# Substitutions in a minibinder for pyridoxamine 5'-phosphate oxidase

A tryptophan on a β-strand is the landmark of this site on pyridoxamine 5'-phosphate oxidase from Heliobacterium. The site also takes in a short helix and several loops, and the binder is a 69-residue miniprotein. All structures and binding effects here are inferred by computation, not observed.

Target sequence: MKEAIEFLNAHKTGCFATVENGKPRVRPWAFMLEDGGKFWFCTANNKDVYRQLKENPHMEFTSWEVFTIFRISGEVKFSQDIEMKKKILEENPGLKSLYGANDPVFEIFYLEHGNISFAGKTYEF

Starting binder: NELKEKIIDRIAKSDEKAESFYILIKQFLGGVPLLYTLEEIKKITDLEERKRVVKEMIDKYVEDFILNI

This is the structural model for those sequences.
């Protein structure tokens, strides 16, 4: 599991899947950070992803390098933790062009439980 | 829209935010040639001209990716 997290931190850009009316939706997306067993992501509350996750919290994210594939899935929870918003911005400085920590549109969410697939192994957390 | 204009303004008013913007673009686009380099944007001192250039960058590379997905 530690090696899977190290891969994810080195390959944060990938594809993010959600559900809309029982159908899959997918788009390019980025992982933000892992902290205390939580896997954090962000969105803006005016995006389709936000609406879709509020209606159905199931997601999957994948990233890869050549023939190595990482996948994580589960049910997300949204958070209002201002200190975590600040940490996400510091760890992902490109986001500072889009959001400030106190912007009402800026939403963060995390997986606390789910499944990881990496290097031929599956982890439940 | 209001979010897009707020983002353009934020990037145009600050070299630091322009640097952050290029980090974001490179994260998703890699090494593709861009309409403007970061250094070219930093040399533009007129705010309205800098907003116009930033808007071109967002319209070409970022709008569907960051603002609408």
């Amino acid at each position: 599991m530690k090696e899977a997290i190290e891969f994810l931190n080195a390959h944060k850009t990938g594809c993010f899947a959600t559900v809309e009316n029982g159908k899959p939706r997918v788009r390019p997306w980025a992982f933000m950070l892992e902290d205390g067993g939580k896997f954090w992501f962000c969105t803006a509350n005016n995006k389709d992803v936000y609406r879709q996750l509020k209606e159905n919290p199931h997601m999957e994210f994948t990233s890869w390098e050549v023939f190595t594939i990482f996948r994580i899935s589960g049910e997300v929870k949204f958070s209002q933790d201002i200190e975590m918003k600040k940490k996400i911005l510091e760890e992902n400085p490109g986001l500072k062009s889009l959001y400030g920590a106190n912007d009402p549109v800026f939403e963060i969410f995390y997986l606390e439980h789910g499944n990881i697939s990496f290097a031929g192994k599956t982890y439940e957390f | 829209n209001e979010l897009k204009e707020k983002i353009i303004d934020r990037i145009a008013k600050s070299d630091e935010k322009a640097e952050s913007f290029y980090i974001l673009i490179k994260q998703f686009l890699g090494g593709v040639p861009l309409l403007y380099t970061l250094e070219e944007i930093k040399k533009i001192t007129d705010l309205e001209e800098r907003k116009r250039v930033v808007k071109e960058m967002i319209d070409k590379y970022v709008e569907d990716f960051i603002l609408n997905i």

The binder's first two helices lie against target P93–L98 and the loop beyond, while its C-terminal tail reaches target R27, P28 and that tryptophan, W29. Each variant is compared with the parent sequence, the best design so far.

## 1. R10→H, F28→H, F65→Y

Binder R10, on helix 1, forms a salt bridge with target D103 and a hydrogen bond to the L98 backbone. F28, on helix 2, rests on target T13, P28 and W29, and tail residue F65 on P28.

Should the binder carry these substitutions, its predicted affinity falls sharply. No reliable pose emerges. Histidine lacks arginine's reach and both rings become more polar, so any of the three could be responsible.

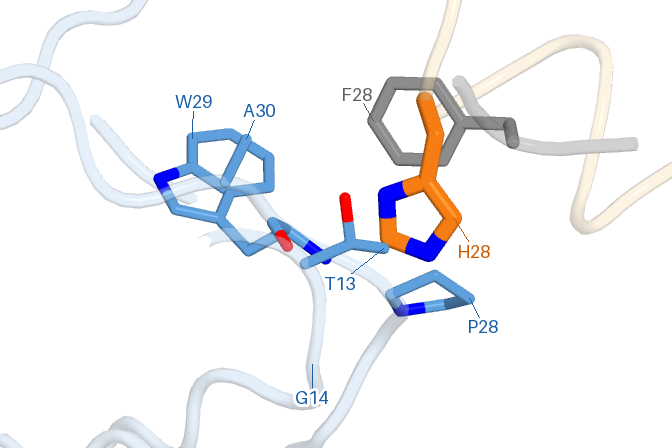
F28→H beside target T13, P28 and W29, with the old side chain gray, the new one orange and target residues blue. Dashes in these pictures mark polar contacts in a single prediction; the text follows the consensus of the predictions, so the two can differ.

## 2. I7→L, R10→Q, L24→I

Binder I7 and L24 both press on target L98, and L24 also on G94. R10 pairs with target D103.

The direction for predicted binding is steeply downward, with no dependable placement. Glutamine removes a charge, and the isomer swaps may spoil the fit around L98.

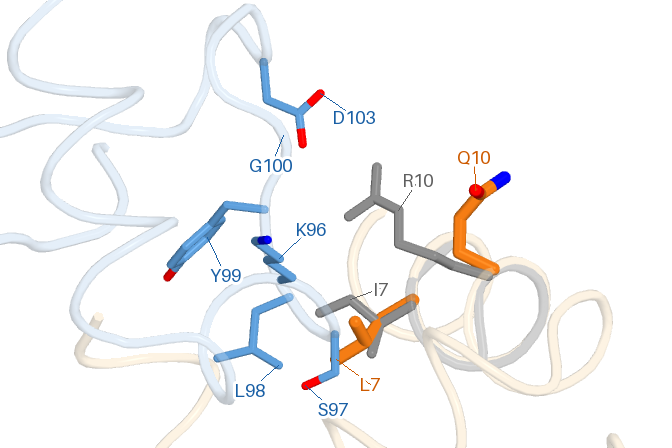
R10→Q and I7→L, overlaid on the parent pose near target L98 and D103.

## 3. L3→F, I66→N, I69→F

Binder L3, on helix 1, touches target V105. In the tail, I66 contacts target L98 and bonds to K47 through its backbone, while I69 lies on R27 and W29.

Modelled binding deteriorates greatly, and the pose becomes uncertain. Lost nonpolar contact at 66 or crowding at 69 might explain this.

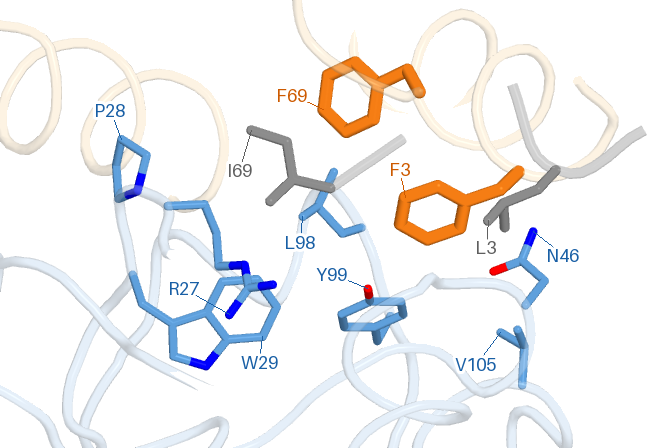
I69→F and L3→F, overlaid on the parent pose near target R27, W29 and V105.

## 4. R10→K, F65→S

Binder R10 links to target L98 and D103, and F65 covers P28.

With this pair, expected affinity drops steeply and no convincing complex forms. Lysine keeps the charge but not arginine's broad hydrogen-bonding head, and serine is probably too small to cover the proline.

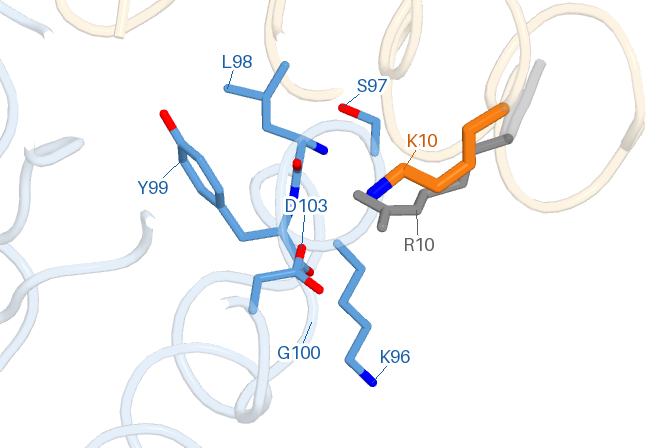
R10→K near target L98, Y99 and D103.

## 5. I23→V, F28→M

On helix 2, binder I23 sits over target P93 and G94, and F28 meets T13, P28 and W29.

Predicted binding heads sharply downward, leaving no trustworthy pose. R10 is intact, so shortening one nonpolar side chain and removing a ring appears sufficient to upset the interface.

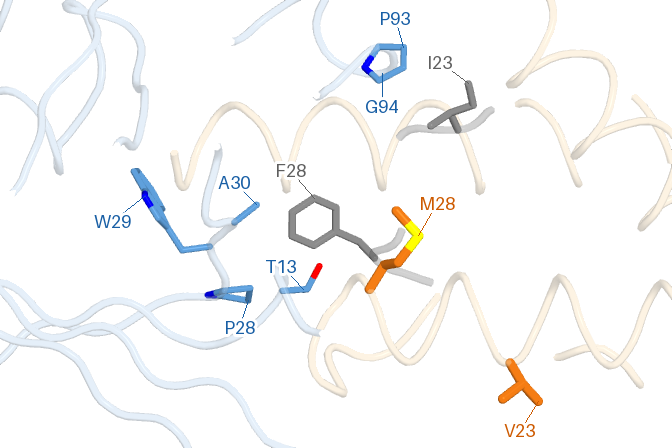
F28→M and I23→V near target W29, P93 and G94.

## 6. R10→T, I66→W

Binder R10 bonds to target D103 and the L98 backbone, and I66 contacts L98 and K47.

Computed binding becomes much weaker, without a settled pose. Threonine is likely too short for arginine's partners, and tryptophan may be too bulky beside L98.

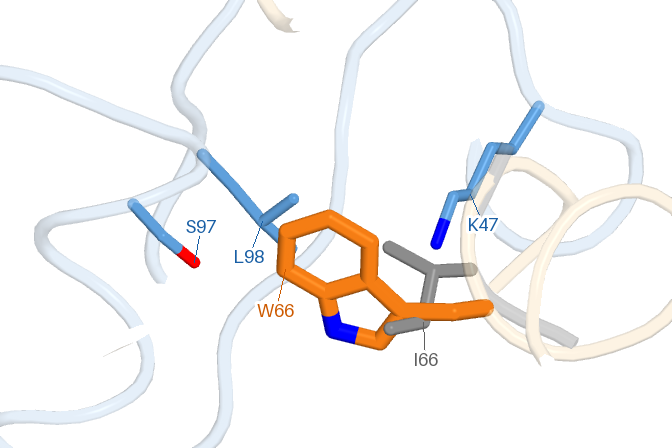
I66→W, overlaid on the parent pose near target K47, S97 and L98.

## 7. L3→F, D9→K

Binder L3 touches target V105, whereas D9, on the same helix, makes no lasting contact.

Should the binder carry both, its predicted affinity rises, and this becomes the parent sequence. F3 reaches target Y99 as well as V105, and K9 remains out of contact. The broader ring may help, though the charge reversal could also contribute.

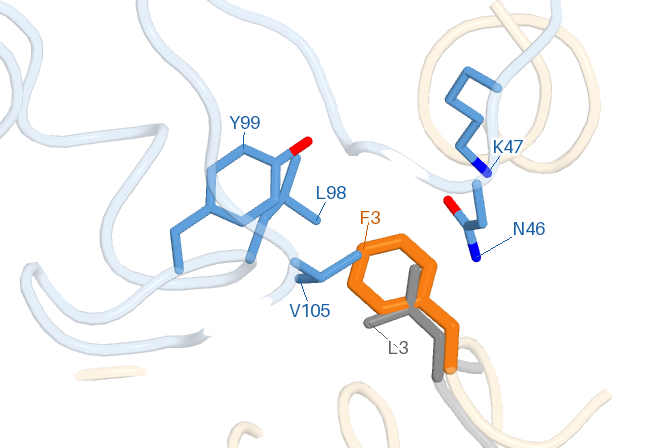
L3→F near target Y99 and V105.

## 8. R10→M, F28→H

Binder R10 still engages target L98 and D103, and F28 lies against T13 and W29.

The predicted direction is strongly downward, and the model cannot place the binder reliably. Methionine offers length without hydrogen-bond donors, while histidine may suit the tryptophan surface less well.

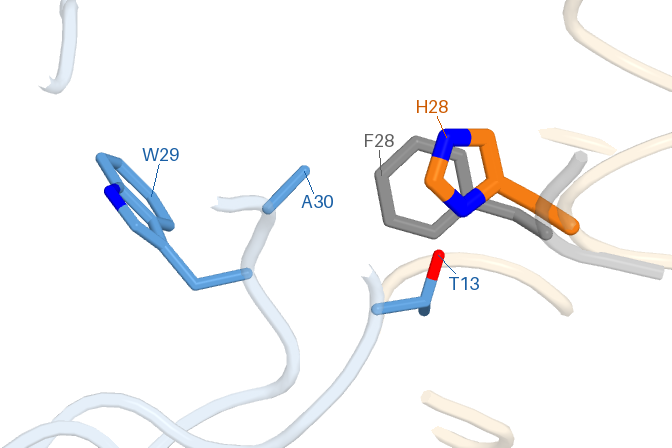
F28→H, overlaid on the parent pose near target T13, W29 and A30.

## 9. R10→K, L67→A

Binder R10 holds its bonds to target L98 and D103, while tail residue L67 only grazes K47.

Modelled binding deteriorates severely, with no credible pose. Since L67 makes so little contact, suspicion falls on lysine: positive charge alone may not replace arginine.

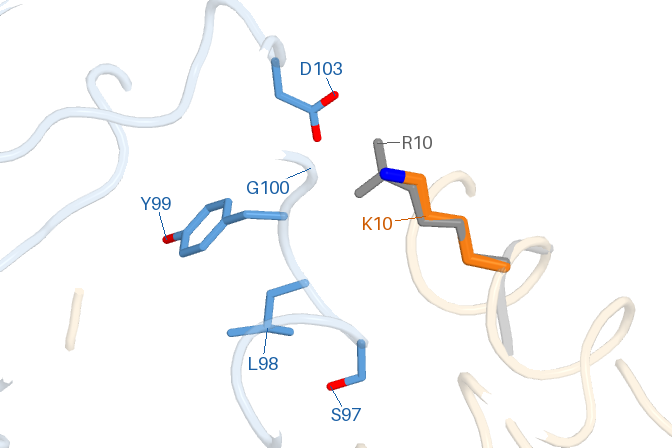
R10→K, overlaid on the parent pose near target L98 and D103.

## 10. F3→L, K9→D, I69→F

Binder F3 contacts target Y99 and V105, K9 has no steady partner, and I69 rests on R27 and W29.

With these substitutions, predicted affinity falls a long way and the pose is unresolved. This is the starting binder plus I69→F, which suggests that a terminal ring fits poorly, although the comparison also undoes variant 7's gain.

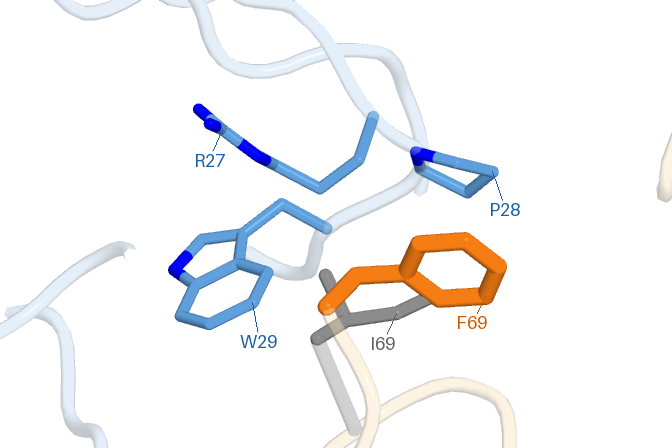
I69→F beside target R27, P28 and W29.

## 11. Q27→L, L67→K

Binder Q27, on helix 2, brushes target T13 and A30, and L67 brushes K47.

Expected binding moves sharply downward, with no reliable placement. Such light contacts do not explain the loss, though a lysine near target K47 could be repelled.

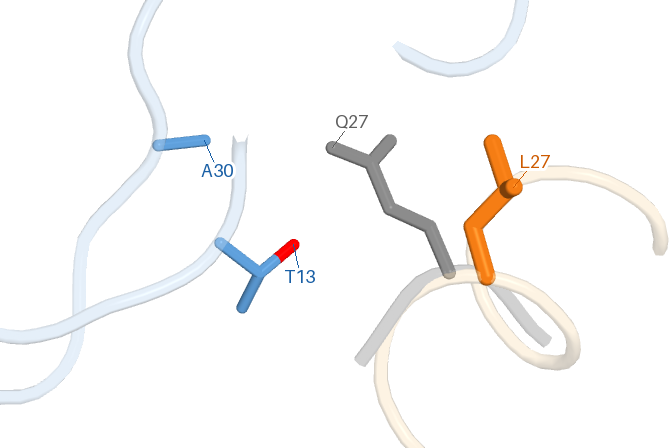
Q27→L, overlaid on the parent pose near target T13 and A30.

## 12. I7→S, I69→L

Binder I7 leans on target L98, and I69 on R27 and W29.

Computed binding worsens greatly, and no clear pose survives. Serine plausibly leaves L98 less covered, but the terminal swap may matter too.

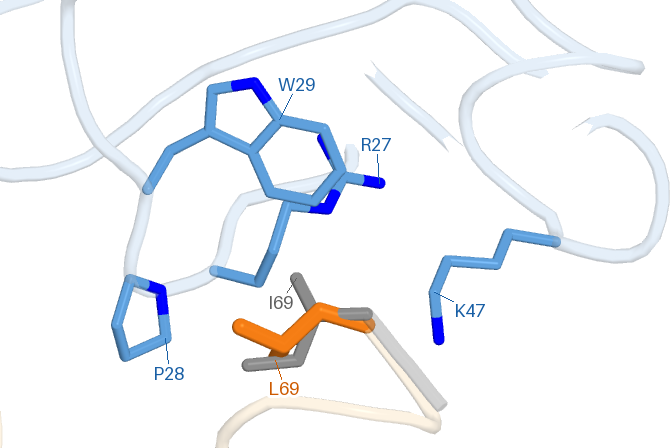
I69→L beside target R27, W29 and K47.

## 13. F3→H, I69→N

Binder F3 spans target Y99 and V105, and I69 contacts R27 and W29.

Should the binder carry this pair, its predicted affinity increases, making it the parent sequence. H3 retains only V105, and N69 has no steady contact in this model. The contacts do not explain the gain, but evidently neither position requires a strongly hydrophobic residue.

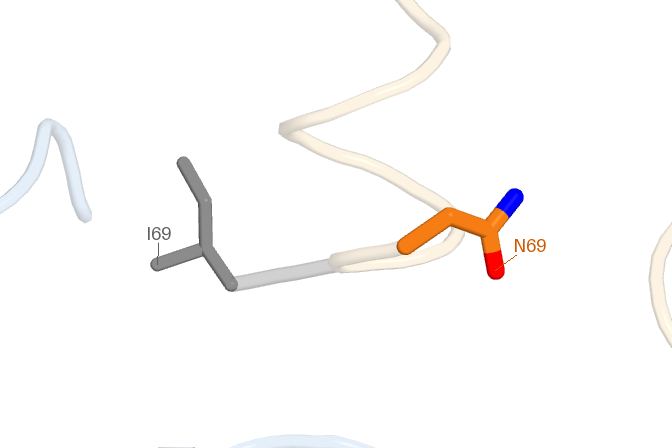
I69→N, with the old binder overlaid on the new pose and no target residue close enough to draw.

## 14. E2→P, K6→R, F21→L

Binder E2, near the N-terminus, has no steady partner. K6, on helix 1, forms a salt bridge with target D103, and F21, on helix 2, grazes S97.

The direction for predicted binding is upward, and all three are carried forward. P2, R6 and L21 only skim target N46, D103 and S97, respectively. Elsewhere, hydrogen bonds appear from binder N1 to target N46, K17 to the K96 backbone, and the I66 backbone to K47. Binder R10 loses its L98 bond and Y99 contact, and I11 leaves S97. The gain may reflect this overall resettling.

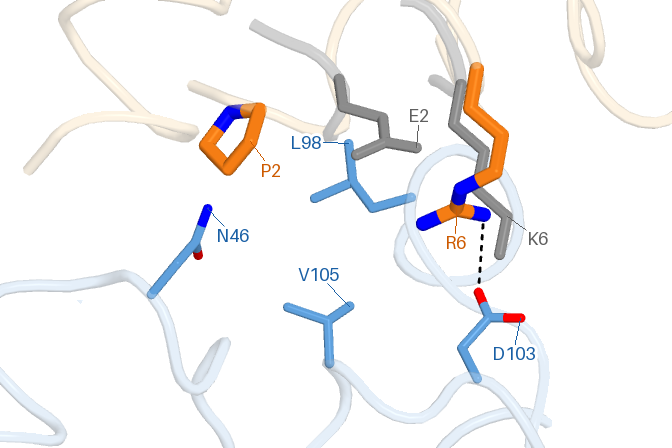
K6→R and E2→P near target N46, L98 and D103.

## 15. K43→A, K55→E

Binder K43 and K55, on helices 3 and 4, make no lasting target contact.

Modelled binding deteriorates, so both lysines stay. The replacements make no contact either, yet the parent's hydrogen bonds from binder N1 to target N46 and from N69 to the P28 backbone disappear. An indirect effect of charge or fold is possible.

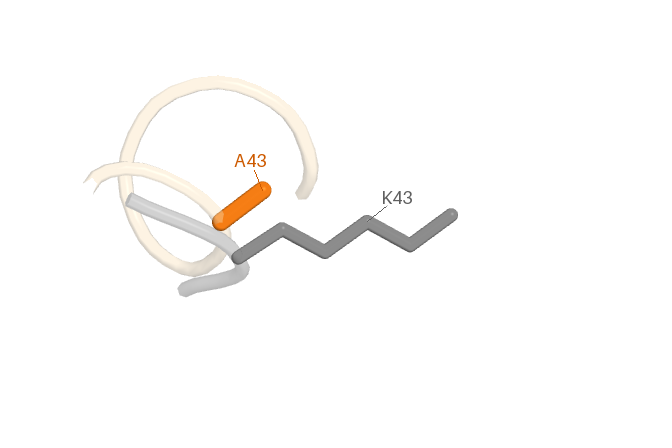
K43→A, with no target residue close enough to draw.

## 16. R10→N, L67→Y

Binder R10 pairs with target D103, and L67 now lies on L98.

With both substituted, expected affinity falls steeply. N10 finds no steady partner, and Y67 only brushes target K47. Binder N1, F65 and I66 also lose their links to target N46, P28 and K47. Asparagine is probably too short, and tyrosine may displace the tail.

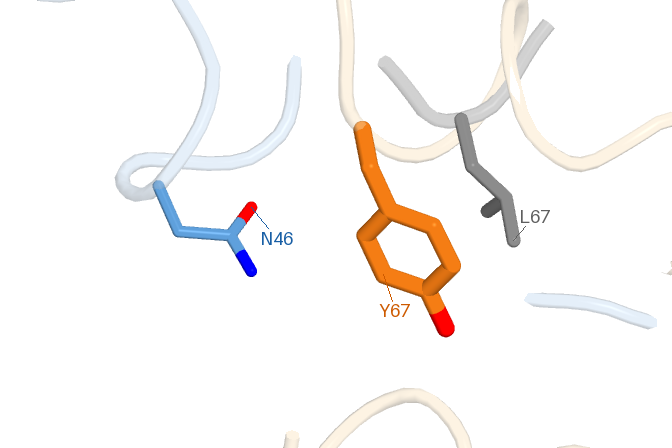
L67→Y near target N46, with the old binder overlaid on the new pose.

## 17. K17→H, G31→D

Binder K17, on helix 2, hydrogen-bonds to the target K96 backbone, while G31, in a loop, has no steady contact.

Predicted binding moves upward, and both substitutions are kept. H17 rests against target K96, and D31 stays out of contact. Binder R6 gains a bond to the target L98 backbone, and R10 trades its D103 salt bridge for bonds to the K96 and Y99 backbone. The N1 bond to target N46 is lost. Histidine may make room for R10, but neither substitution is tested alone.

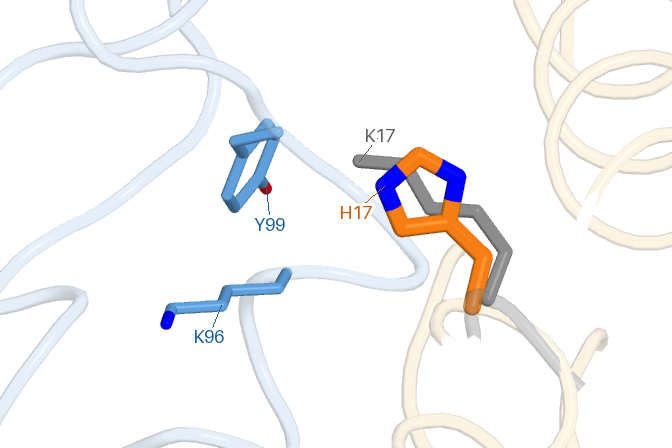
K17→H beside target K96 and Y99.

## What the target favors

Variant 17 is the best design overall, with a confidently modelled interface and much stronger predicted binding than the start. It carries E2→P, L3→H, K6→R, D9→K, K17→H, F21→L, G31→D and I69→N.

Final binder: NPHKERIIKRIAKSDEHAESLYILIKQFLGDVPLLYTLEEIKKITDLEERKRVVKEMIDKYVEDFILNN

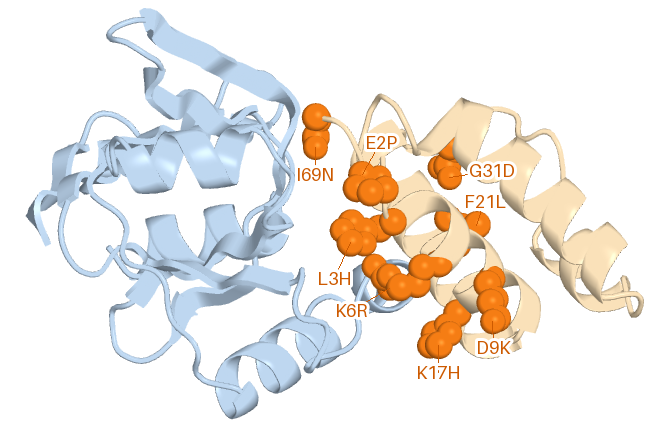
The final complex, with the target pale blue, the binder pale orange and side chains that differ from the start as orange spheres.

The predictions favor long hydrogen-bond donors where the target helix ends. Binder R10 engages the K96 and Y99 backbone, while R6 takes the L98 backbone and D103. Every variant replacing R10 fares much worse, though each also changes something else.

They also favor close nonpolar packing: binder I7, L24 and L67 around target L98, I23 over P93 and G94, F28 against W29, and F65 on P28. Binder S20, never varied, bonds to the target P93 backbone. Polar residues suit the edges, with binder H3 on target V105, H17 on K96, and N69 finally lying on R27 and W29 while bonding to K47 and the P28 backbone.

The changes to avoid, judging from these grouped substitutions, are replacing R10, shrinking or reshaping the nonpolar core, adding bulky rings to the tail, and removing the distant lysines 43 and 55 together.